Substitutions in an antibody Fv against coenzyme F420H(2) oxidase

The target was coenzyme F420H(2) oxidase (FprA) from Methanobrevibacter arboriphilus.

Target sequence: VTIVYDTMHYSTQKMAHEIAEGIMAEGYDVEMFFLHEDERSEIVKSILDSKAIAIGAPTINDEPYPSIGDLMYYLKGLRFERTGIKRKAVTFGSMGGKGGTPASLGKDLGEYGFDVVDTCEVYYVPDEEENKACFKLGQKLVEEAKKI

Starting antibody Fv: VH: QVQLVQSGAEVKKPGASVKVSCKASGYTFTHYYIHWVRQAPGQGLEWMGKINPGSGSTKYAPRLQDRVTMTRDTSTSTVYMELSSLRSEDTAVYYCARIYYWGSGFDYWGQGTTVTVSS VL: DVVMTQSPLSLPVTLGQPASISCKSSQSLVYTEGKTLLNWFQQRPGQSPRRLIYEVSNLDSGVPDRFSGSGSGTDFTLKISRVEAEDVGVYYCMQGTHRPHTFGQGTRLEIK

Co-folded model of the target and the binder:
């Protein structure tokens, strides 16, 4: 399972960590990438080798983070709908205003050939219940991926 | 309790290689980047590179890129830094350090490993 | 790379007196949404560096409140309101906004 995220604070990172803990609790390995630090070619290679992905970013001024936009544009060009595998996906993010980044990313991934099984969005910093929801999201992603 | 515990001091001759280990405990190893920073005697801190333990992905300082290799072993929660073709100017204390999130600085440091390169 | 310049490089101070260290960056350290990713580290003699301050002015856990940080954009200051013997060491600023992360050259604080 591949997790890719971008963040300016720890909020989206904390969500990514909880999703990863949920996946690992099911006995599966996670490759986790932070978009600002890792090379795009390595991220894409991991996605191609994976049945399931999680993509997250915060919303800034009611728009997705620019670095995530670059990744999404690149994924669009790869034509995942042509690979013969309908990979499972979840999207997540934190918001400080209107929000909507997880839903927007999910719509785009669906158009790219992913089966988006759920989303998770929190306001600013995830509380204890929201952390548990992210953990369960990771478990759900694995459960859906097993059906492939 | 977060800890980064490094391997012991090394004495090497020019042209040899050294491999320093950094064992992490007290947190989920795959969740946080490990960076390597060195400090020559009487000098400041020099960033050497980083590794993403979750993927094995690395990035190195350009002037060291041809001589440094960083790896990790997720089963032992350990990262390794190997520096080859050692020179006398590589004499330094080598630190591993964890970064919590982008830009937050290094919240935990290893105790340091002294590497001495002498003929 | 972003160049971080500290002054002074050597800072002798009388016990109980204030100390001030300047750090200037070659580029703005403002990140998205107004966050400024400037950090301060203390390295006591014979020890690993220790984070004191993150994001310009936030004291790390366990750091005495006689330490404070301020600044914006490219100009930053670390202050110690009343220097104690345990404050002897080298102080580094570090920027986290740009790749790669870079350090100032260090300021050695010592007691007169």
């Amino acid at each position: 399972v591949t997790i890719v995220y971008d963040t300016m604070h720890y909020s989206t990172q904390k969500m990514a960590h909880e999703i990863a803990e949920g996946i690992m609790a099911e006995g599966y390995d996670v490759e986790m990438f932070f978009l600002h630090e890792d090379e795009r070619s390595e991220i894409v290679k991991s996605i191609l080798d994976s049945k399931a992905i999680a993509i997250g970013a915060p919303t800034i001024n009611d728009e997705p983070y620019p670095s995530i936009g670059d990744l999404m544009y690149y994924l669009k060009g790869l034509r995942f709908e042509r690979t013969g595998i309908k990979r499972k996906a979840v999207t997540f993010g934190s918001m400080g205003g209107k929000g909507g980044t997880p839903a927007s990313l999910g719509k785009d991934l669906g158009e790219y050939g992913f089966d988006v099984v759920d989303t998770c969005e929190v306001y600013y910093v995830p509380d204890e219940e929201e952390n548990k929801a992210c953990f369960k999201l990771g478990q759900k992603l694995v459960e859906e991926a097993k059906k492939i | 309790q977060v800890q980064l515990v490094q391997s012991g001091a090394e004495v090497k001759k020019p042209g040899a290689s050294v491999k320093v280990s950094c064992k992490a405990s007290g947190y989920t190893f795959t969740h946080y980047y490990i960076h390597w920073v060195r400090q020559a005697p009487g000098q400041g801190l020099e960033w050497m590179g980083k590794i993403n333990p979750g993927s094995g992905s690395t990035k190195y300082a350009p002037r060291l890129q041809d001589r440094v290799t960083m790896t990790r072993d997720t089963s032992t929660s350990t990262v390794y830094m190997e520096l080859s073709s050692l020179r006398s100017e590589d004499t330094a204390v080598y630190y591993c350090a964890r970064i919590y999130y982008w830009g937050s600085g290094f919240d935990y440091w290893g105790q340091g490993t002294t590497v001495t390169v002498s003929s | 790379d972003v160049v971080m310049t500290q002054s002074p490089l050597s800072l002798p101070v009388t016990l109980g007196q204030p100390a001030s260290i300047s750090c200037k960056s070659s580029q703005s350290l403002v990140y998205t949404e107004g966050k400024t990713l400037l950090n301060w580290f203390q390295q006591r003699p014979g020890q690993s560096p220790r984070r004191l301050i993150y994001e310009v002015s936030n004291l790390d856990s366990g750091v005495p409140d006689r330490f404070s940080g301020s600044g914006s954009g490219t100009d930053f200051t670390l202050k110690i309101s009343r220097v104690e013997a345990e404050d002897v060491g080298v102080y580094y600023c570090m920027q986290g906004t740009h790749r790669p992360h870079t350090f100032g050259q260090g300021t050695r604080l010592e007691i007169k």

All structures and outcomes here came from comparing computed models of the complex, and none was measured.

The first mutant carried light His101Glu (numbering runs sequentially along each chain). The starting Fv could not be placed reliably on the target, so the histidine had no known partners. With the glutamate introduced, predicted affinity fell. The mutant's placement was also uncertain, leaving no contacts to explain the drop.

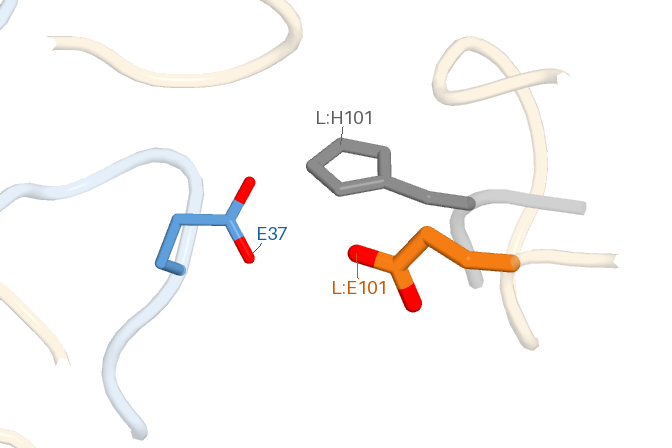
Light His101Glu, with the old side chain in gray, the new one in orange and target Glu37 in blue. Dashes in these pictures mark polar contacts in a single prediction; the text goes by what most predictions agree on, which may be fewer bonds.

Light His101Trp put a larger aromatic ring in place of the same histidine. Predicted binding stayed about where it was. There was still no dependable pose, which suggested that bulk alone was of little use here.

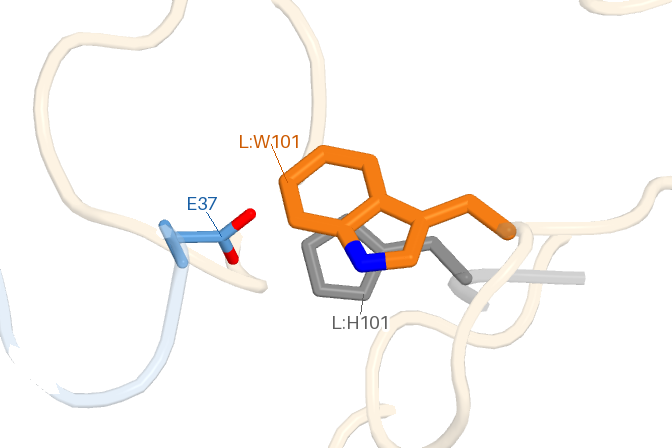
Light His101Trp beside target Glu37.

Heavy Tyr100Asn exchanged a CDR-H3 ring, its contacts likewise unknown, for a small amide. This probably left the Fv binding about as tightly as before. The model remained too uncertain to say why.

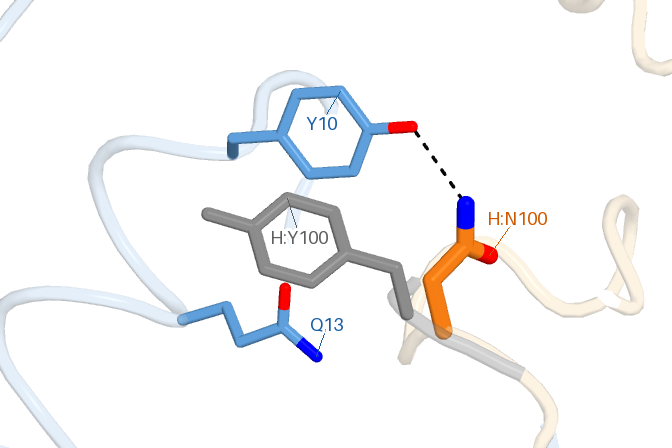
Heavy Tyr100Asn with target Tyr10 and Gln13.

Light His101Tyr replaced the CDR-L3 histidine with a phenol. The mutant was predicted to be a tighter binder and became the parent sequence. The Fv now took a defined pose, with the tyrosine hydrogen-bonded to target Glu37. A hydroxyl at the tip of a rigid ring may have reached that carboxylate in a way histidine and tryptophan could not, whereas glutamate would have brought a like charge near it.

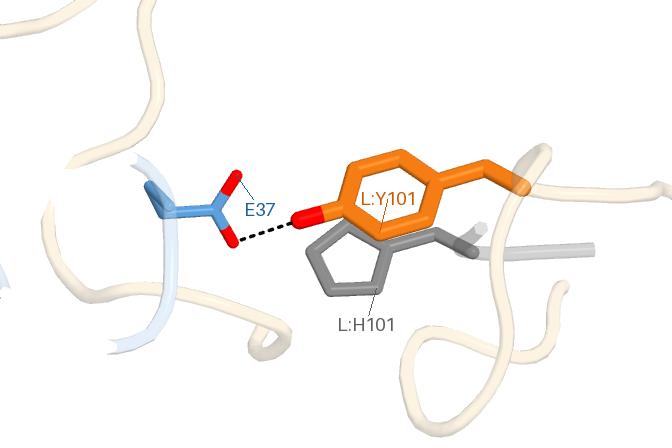
Light His101Tyr beside target Glu37.

Heavy Ser57Asn enlarged a CDR-H2 residue that only grazed target Asp38 and Glu42. Following the substitution, the modelled complex was less stable. No reliable pose emerged, so crowding by the larger amide was only a possible explanation.

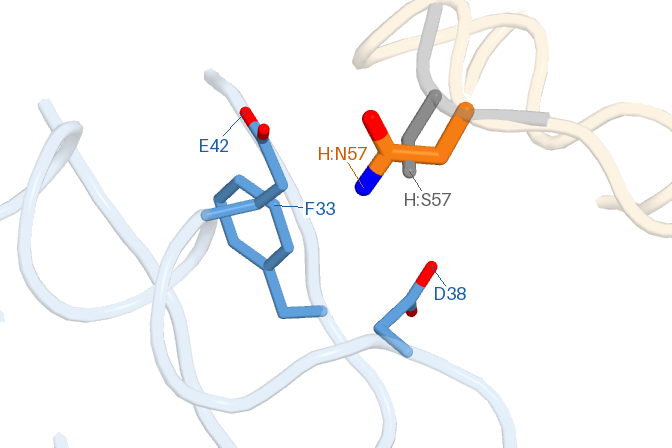
Heavy Ser57Asn with target Phe33, Asp38 and Glu42.

Light Tyr31Gln removed a CDR-L1 tyrosine that lay against target His36 and hydrogen-bonded to it. The substitution left the predicted interaction about as strong. The glutamine merely brushed target Met8 and His36, and heavy Tyr101 lost contacts with target Met8, His9 and Tyr10. However, light Glu33 engaged target His36, and heavy Trp102 gained a hydrogen bond to the backbone of target Thr7. These gains may have offset the losses. The parent sequence kept its tyrosine.

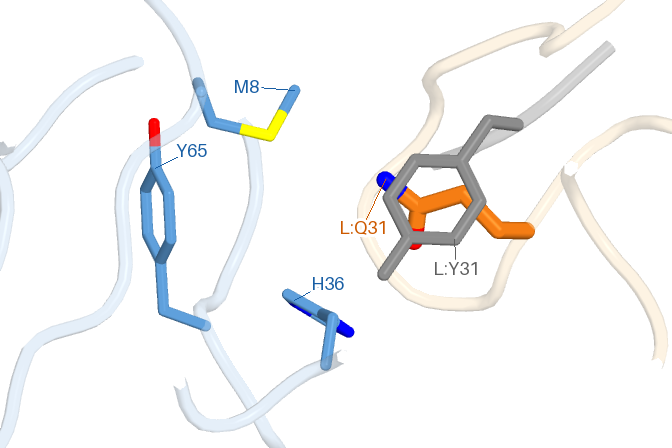
Light Tyr31Gln with target Met8, His36 and Tyr65.

Heavy Trp102Asn shrank a CDR-H3 residue that rested on target Phe34, His36 and Glu37. With asparagine there, computed affinity fell. The pose became uncertain, plausibly because a short polar side chain could not cover the surface that the broad indole had.

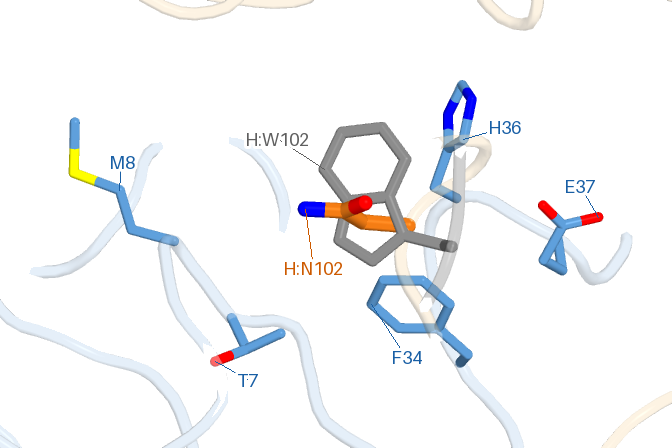
Heavy Trp102Asn with target Thr7, Met8, Phe34, His36 and Glu37.

Light Tyr101Phe deleted the hydroxyl that bonded to target Glu37 while keeping the ring. Predicted binding went down, and the Fv no longer had a clear placement. Because the two residues differ only by that hydroxyl, this was good evidence that the tyrosine's value lay in its hydrogen bond.

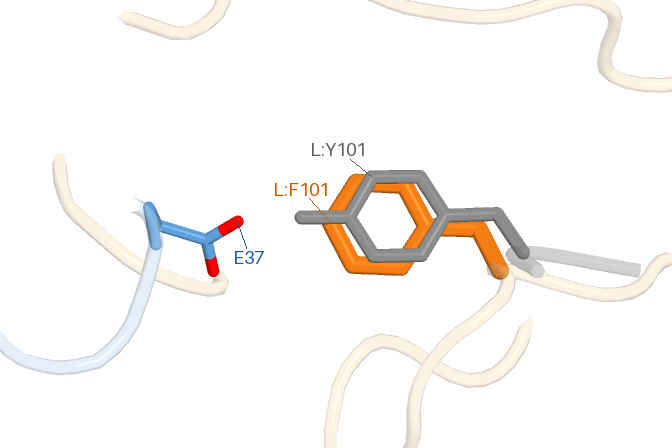
Light Tyr101Phe beside target Glu37.

Heavy Lys50His altered a CDR-H2 lysine that lay along target Glu37, formed a salt bridge with it and hydrogen-bonded to its backbone. The Fv was expected to bind less tightly as a result. Its pose was unresolved, but histidine, being shorter and mostly neutral, was probably a poor replacement in the salt bridge.

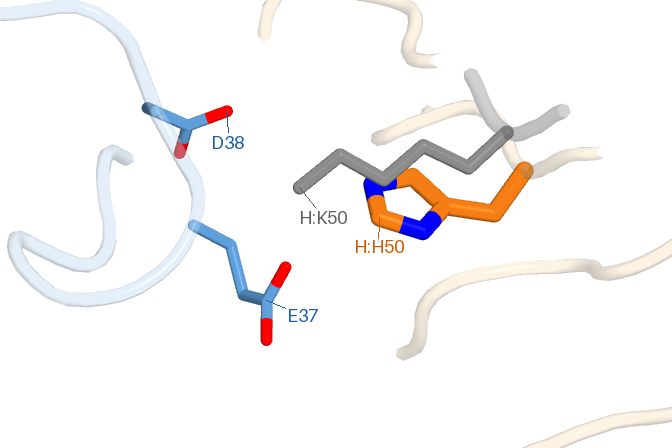
Heavy Lys50His with target Glu37 and Asp38.

Heavy Lys50Arg swapped the same lysine for another positively charged residue. The models made this mutant a tighter binder than the parent sequence, and it was carried forward. Arginine preserved the contacts with target Glu37 and added a salt bridge to target Asp38, its broad guanidinium group apparently spanning the neighboring acids. Elsewhere, light Leu37 and Gly96 picked up target His36, heavy Tyr100 traded a hydrogen bond to target Gln13 for packing, and heavy Tyr101 lost its bonds to the target backbone.

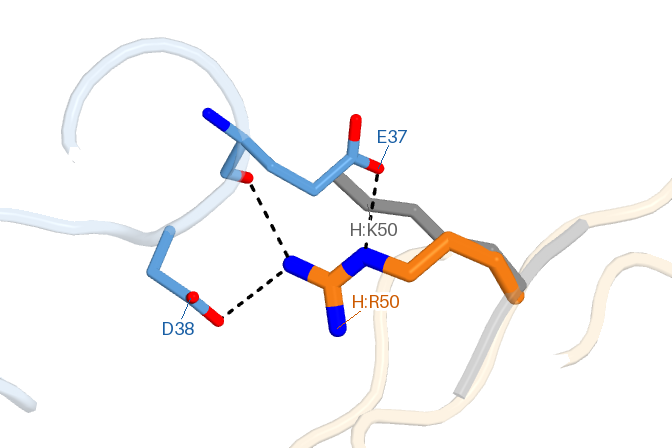
Heavy Lys50Arg with target Glu37 and Asp38.

Heavy Tyr33Arg replaced a CDR-H1 tyrosine that nestled against target Phe34, Glu37 and Asp38, hydrogen-bonding to the Phe34 backbone and to Asp38. Afterward, the computed complex was far less stable and had no trustworthy pose. Even beside acidic residues, a positive charge seemed unable to make up for the fit of the ring and its hydroxyl.

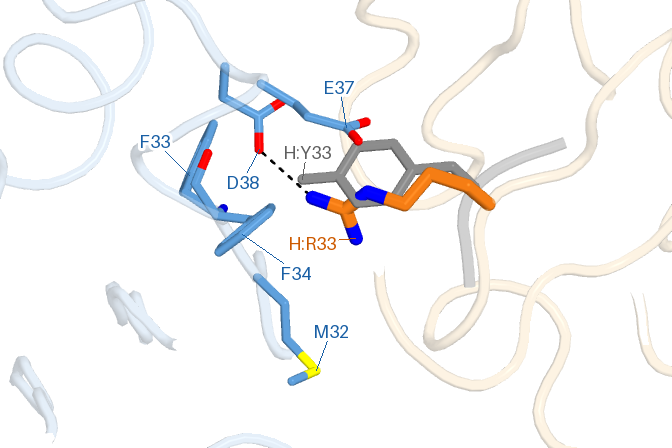
Heavy Tyr33Arg with target Met32, Phe33, Phe34, Glu37 and Asp38.

Light Tyr101Lys changed the tyrosine that by now both bonded to target Glu37 and pressed against it. The substitution weakened the predicted interaction. Despite its complementary charge, lysine found no consistent partner, and the Fv shifted. Heavy Ser57 gained a hydrogen bond to target Asp38, for example, while heavy Tyr33 lost its bond to the backbone of target Phe34. A donor held on a rigid ring appeared to suit this spot better than a charge on a flexible chain.

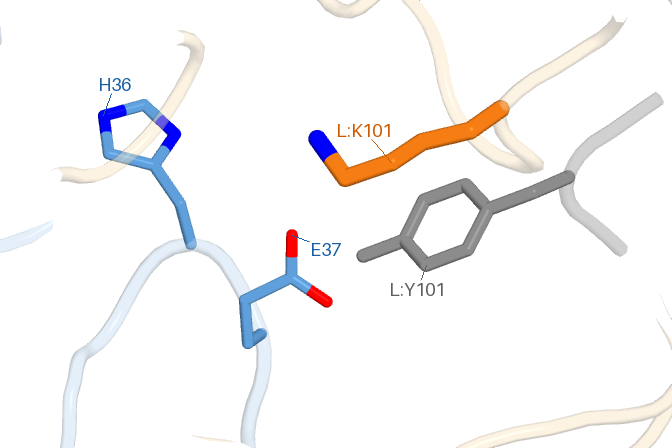
Light Tyr101Lys with target His36 and Glu37.

The next mutant combined heavy His31Arg/light Thr97Gln. The histidine sat against target His17 and Met32 and hydrogen-bonded to target Glu21, while the threonine scarcely reached target His36. With both introduced, predicted affinity fell sharply, and the placement became unreliable. Losing the better-connected histidine was a plausible cause, but neither substitution was tested alone.

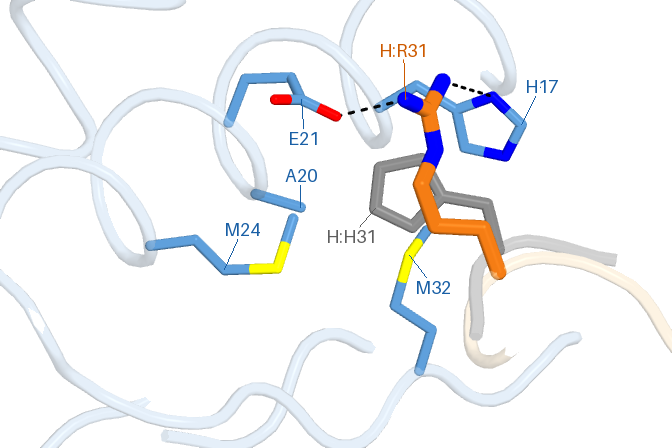
Heavy His31Arg with target His17, Ala20, Glu21, Met24 and Met32.

Heavy Gly54Ser/light Glu33Trp also changed both chains. The CDR-H2 glycine made only glancing contact with target Val30 and Glu31, as did the CDR-L1 glutamate with target Asn61. Predicted binding went up greatly, and both substitutions were kept. The serine leaned on target Glu31 and hydrogen-bonded to the backbone of target Met32, while the tryptophan lay across target Asp6, Met8 and Tyr65. Heavy His31, Lys59 and Tyr100 gained hydrogen bonds, though light Leu37 and Gly96 let go of target His36. Both new residues seemed to fill loosely occupied space, and removing a negative charge near target Asp6 may have helped, but their contributions could not be separated.

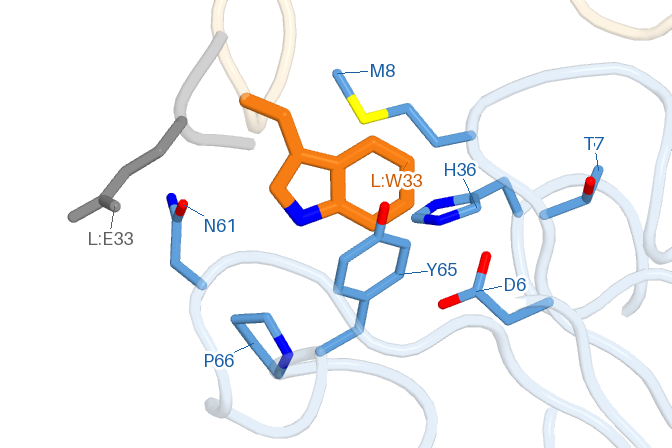
Light Glu33Trp with target residues including Asp6, Met8, Asn61 and Tyr65.

That mutant was the best overall, carrying heavy Lys50Arg/Gly54Ser and light Glu33Trp/His101Tyr. It ranked far above the start in predicted binding, although its interface was modelled with only moderate confidence.

Final sequence: VH: QVQLVQSGAEVKKPGASVKVSCKASGYTFTHYYIHWVRQAPGQGLEWMGRINPSSGSTKYAPRLQDRVTMTRDTSTSTVYMELSSLRSEDTAVYYCARIYYWGSGFDYWGQGTTVTVSS VL: DVVMTQSPLSLPVTLGQPASISCKSSQSLVYTWGKTLLNWFQQRPGQSPRRLIYEVSNLDSGVPDRFSGSGSGTDFTLKISRVEAEDVGVYYCMQGTHRPYTFGQGTRLEIK

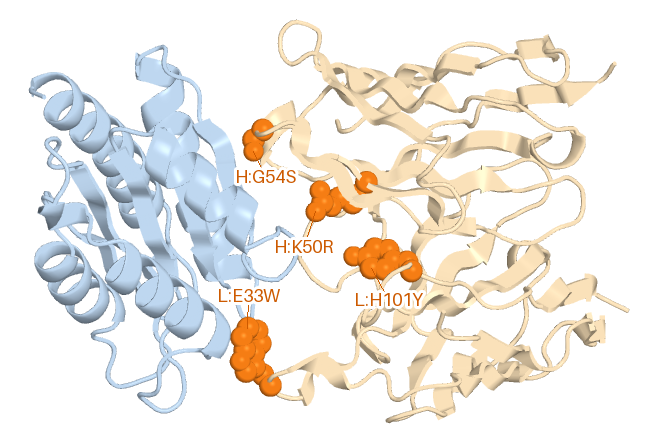
The final complex, with the target in pale blue, the Fv in pale orange and side chains that differ from the start as orange spheres.

The predictions favored a binder that surrounded the target's acidic loop at Glu37 and Asp38 with well-placed partners: a tyrosine hydroxyl at light 101, an arginine reaching both acids at heavy 50, and a tyrosine at heavy 33. They also favored tryptophan at heavy 102, covering target Phe34 and His36, and serine over asparagine at heavy 57. A small hydrogen-bonding residue at heavy 54 and a large aromatic at light 33 were favored as a pair, while light 31 tolerated glutamine.

The substitutions to avoid were those that shrank heavy Trp102, gave up the charge at heavy 50 or took away the phenol at light 101, along with the heavy His31Arg/light Thr97Gln combination. Although the site was acidic, trading a well-seated ring for lysine or arginine was disfavored each time. Positive charge appeared to help where the side chain also had the shape and reach to meet the target's carboxylates.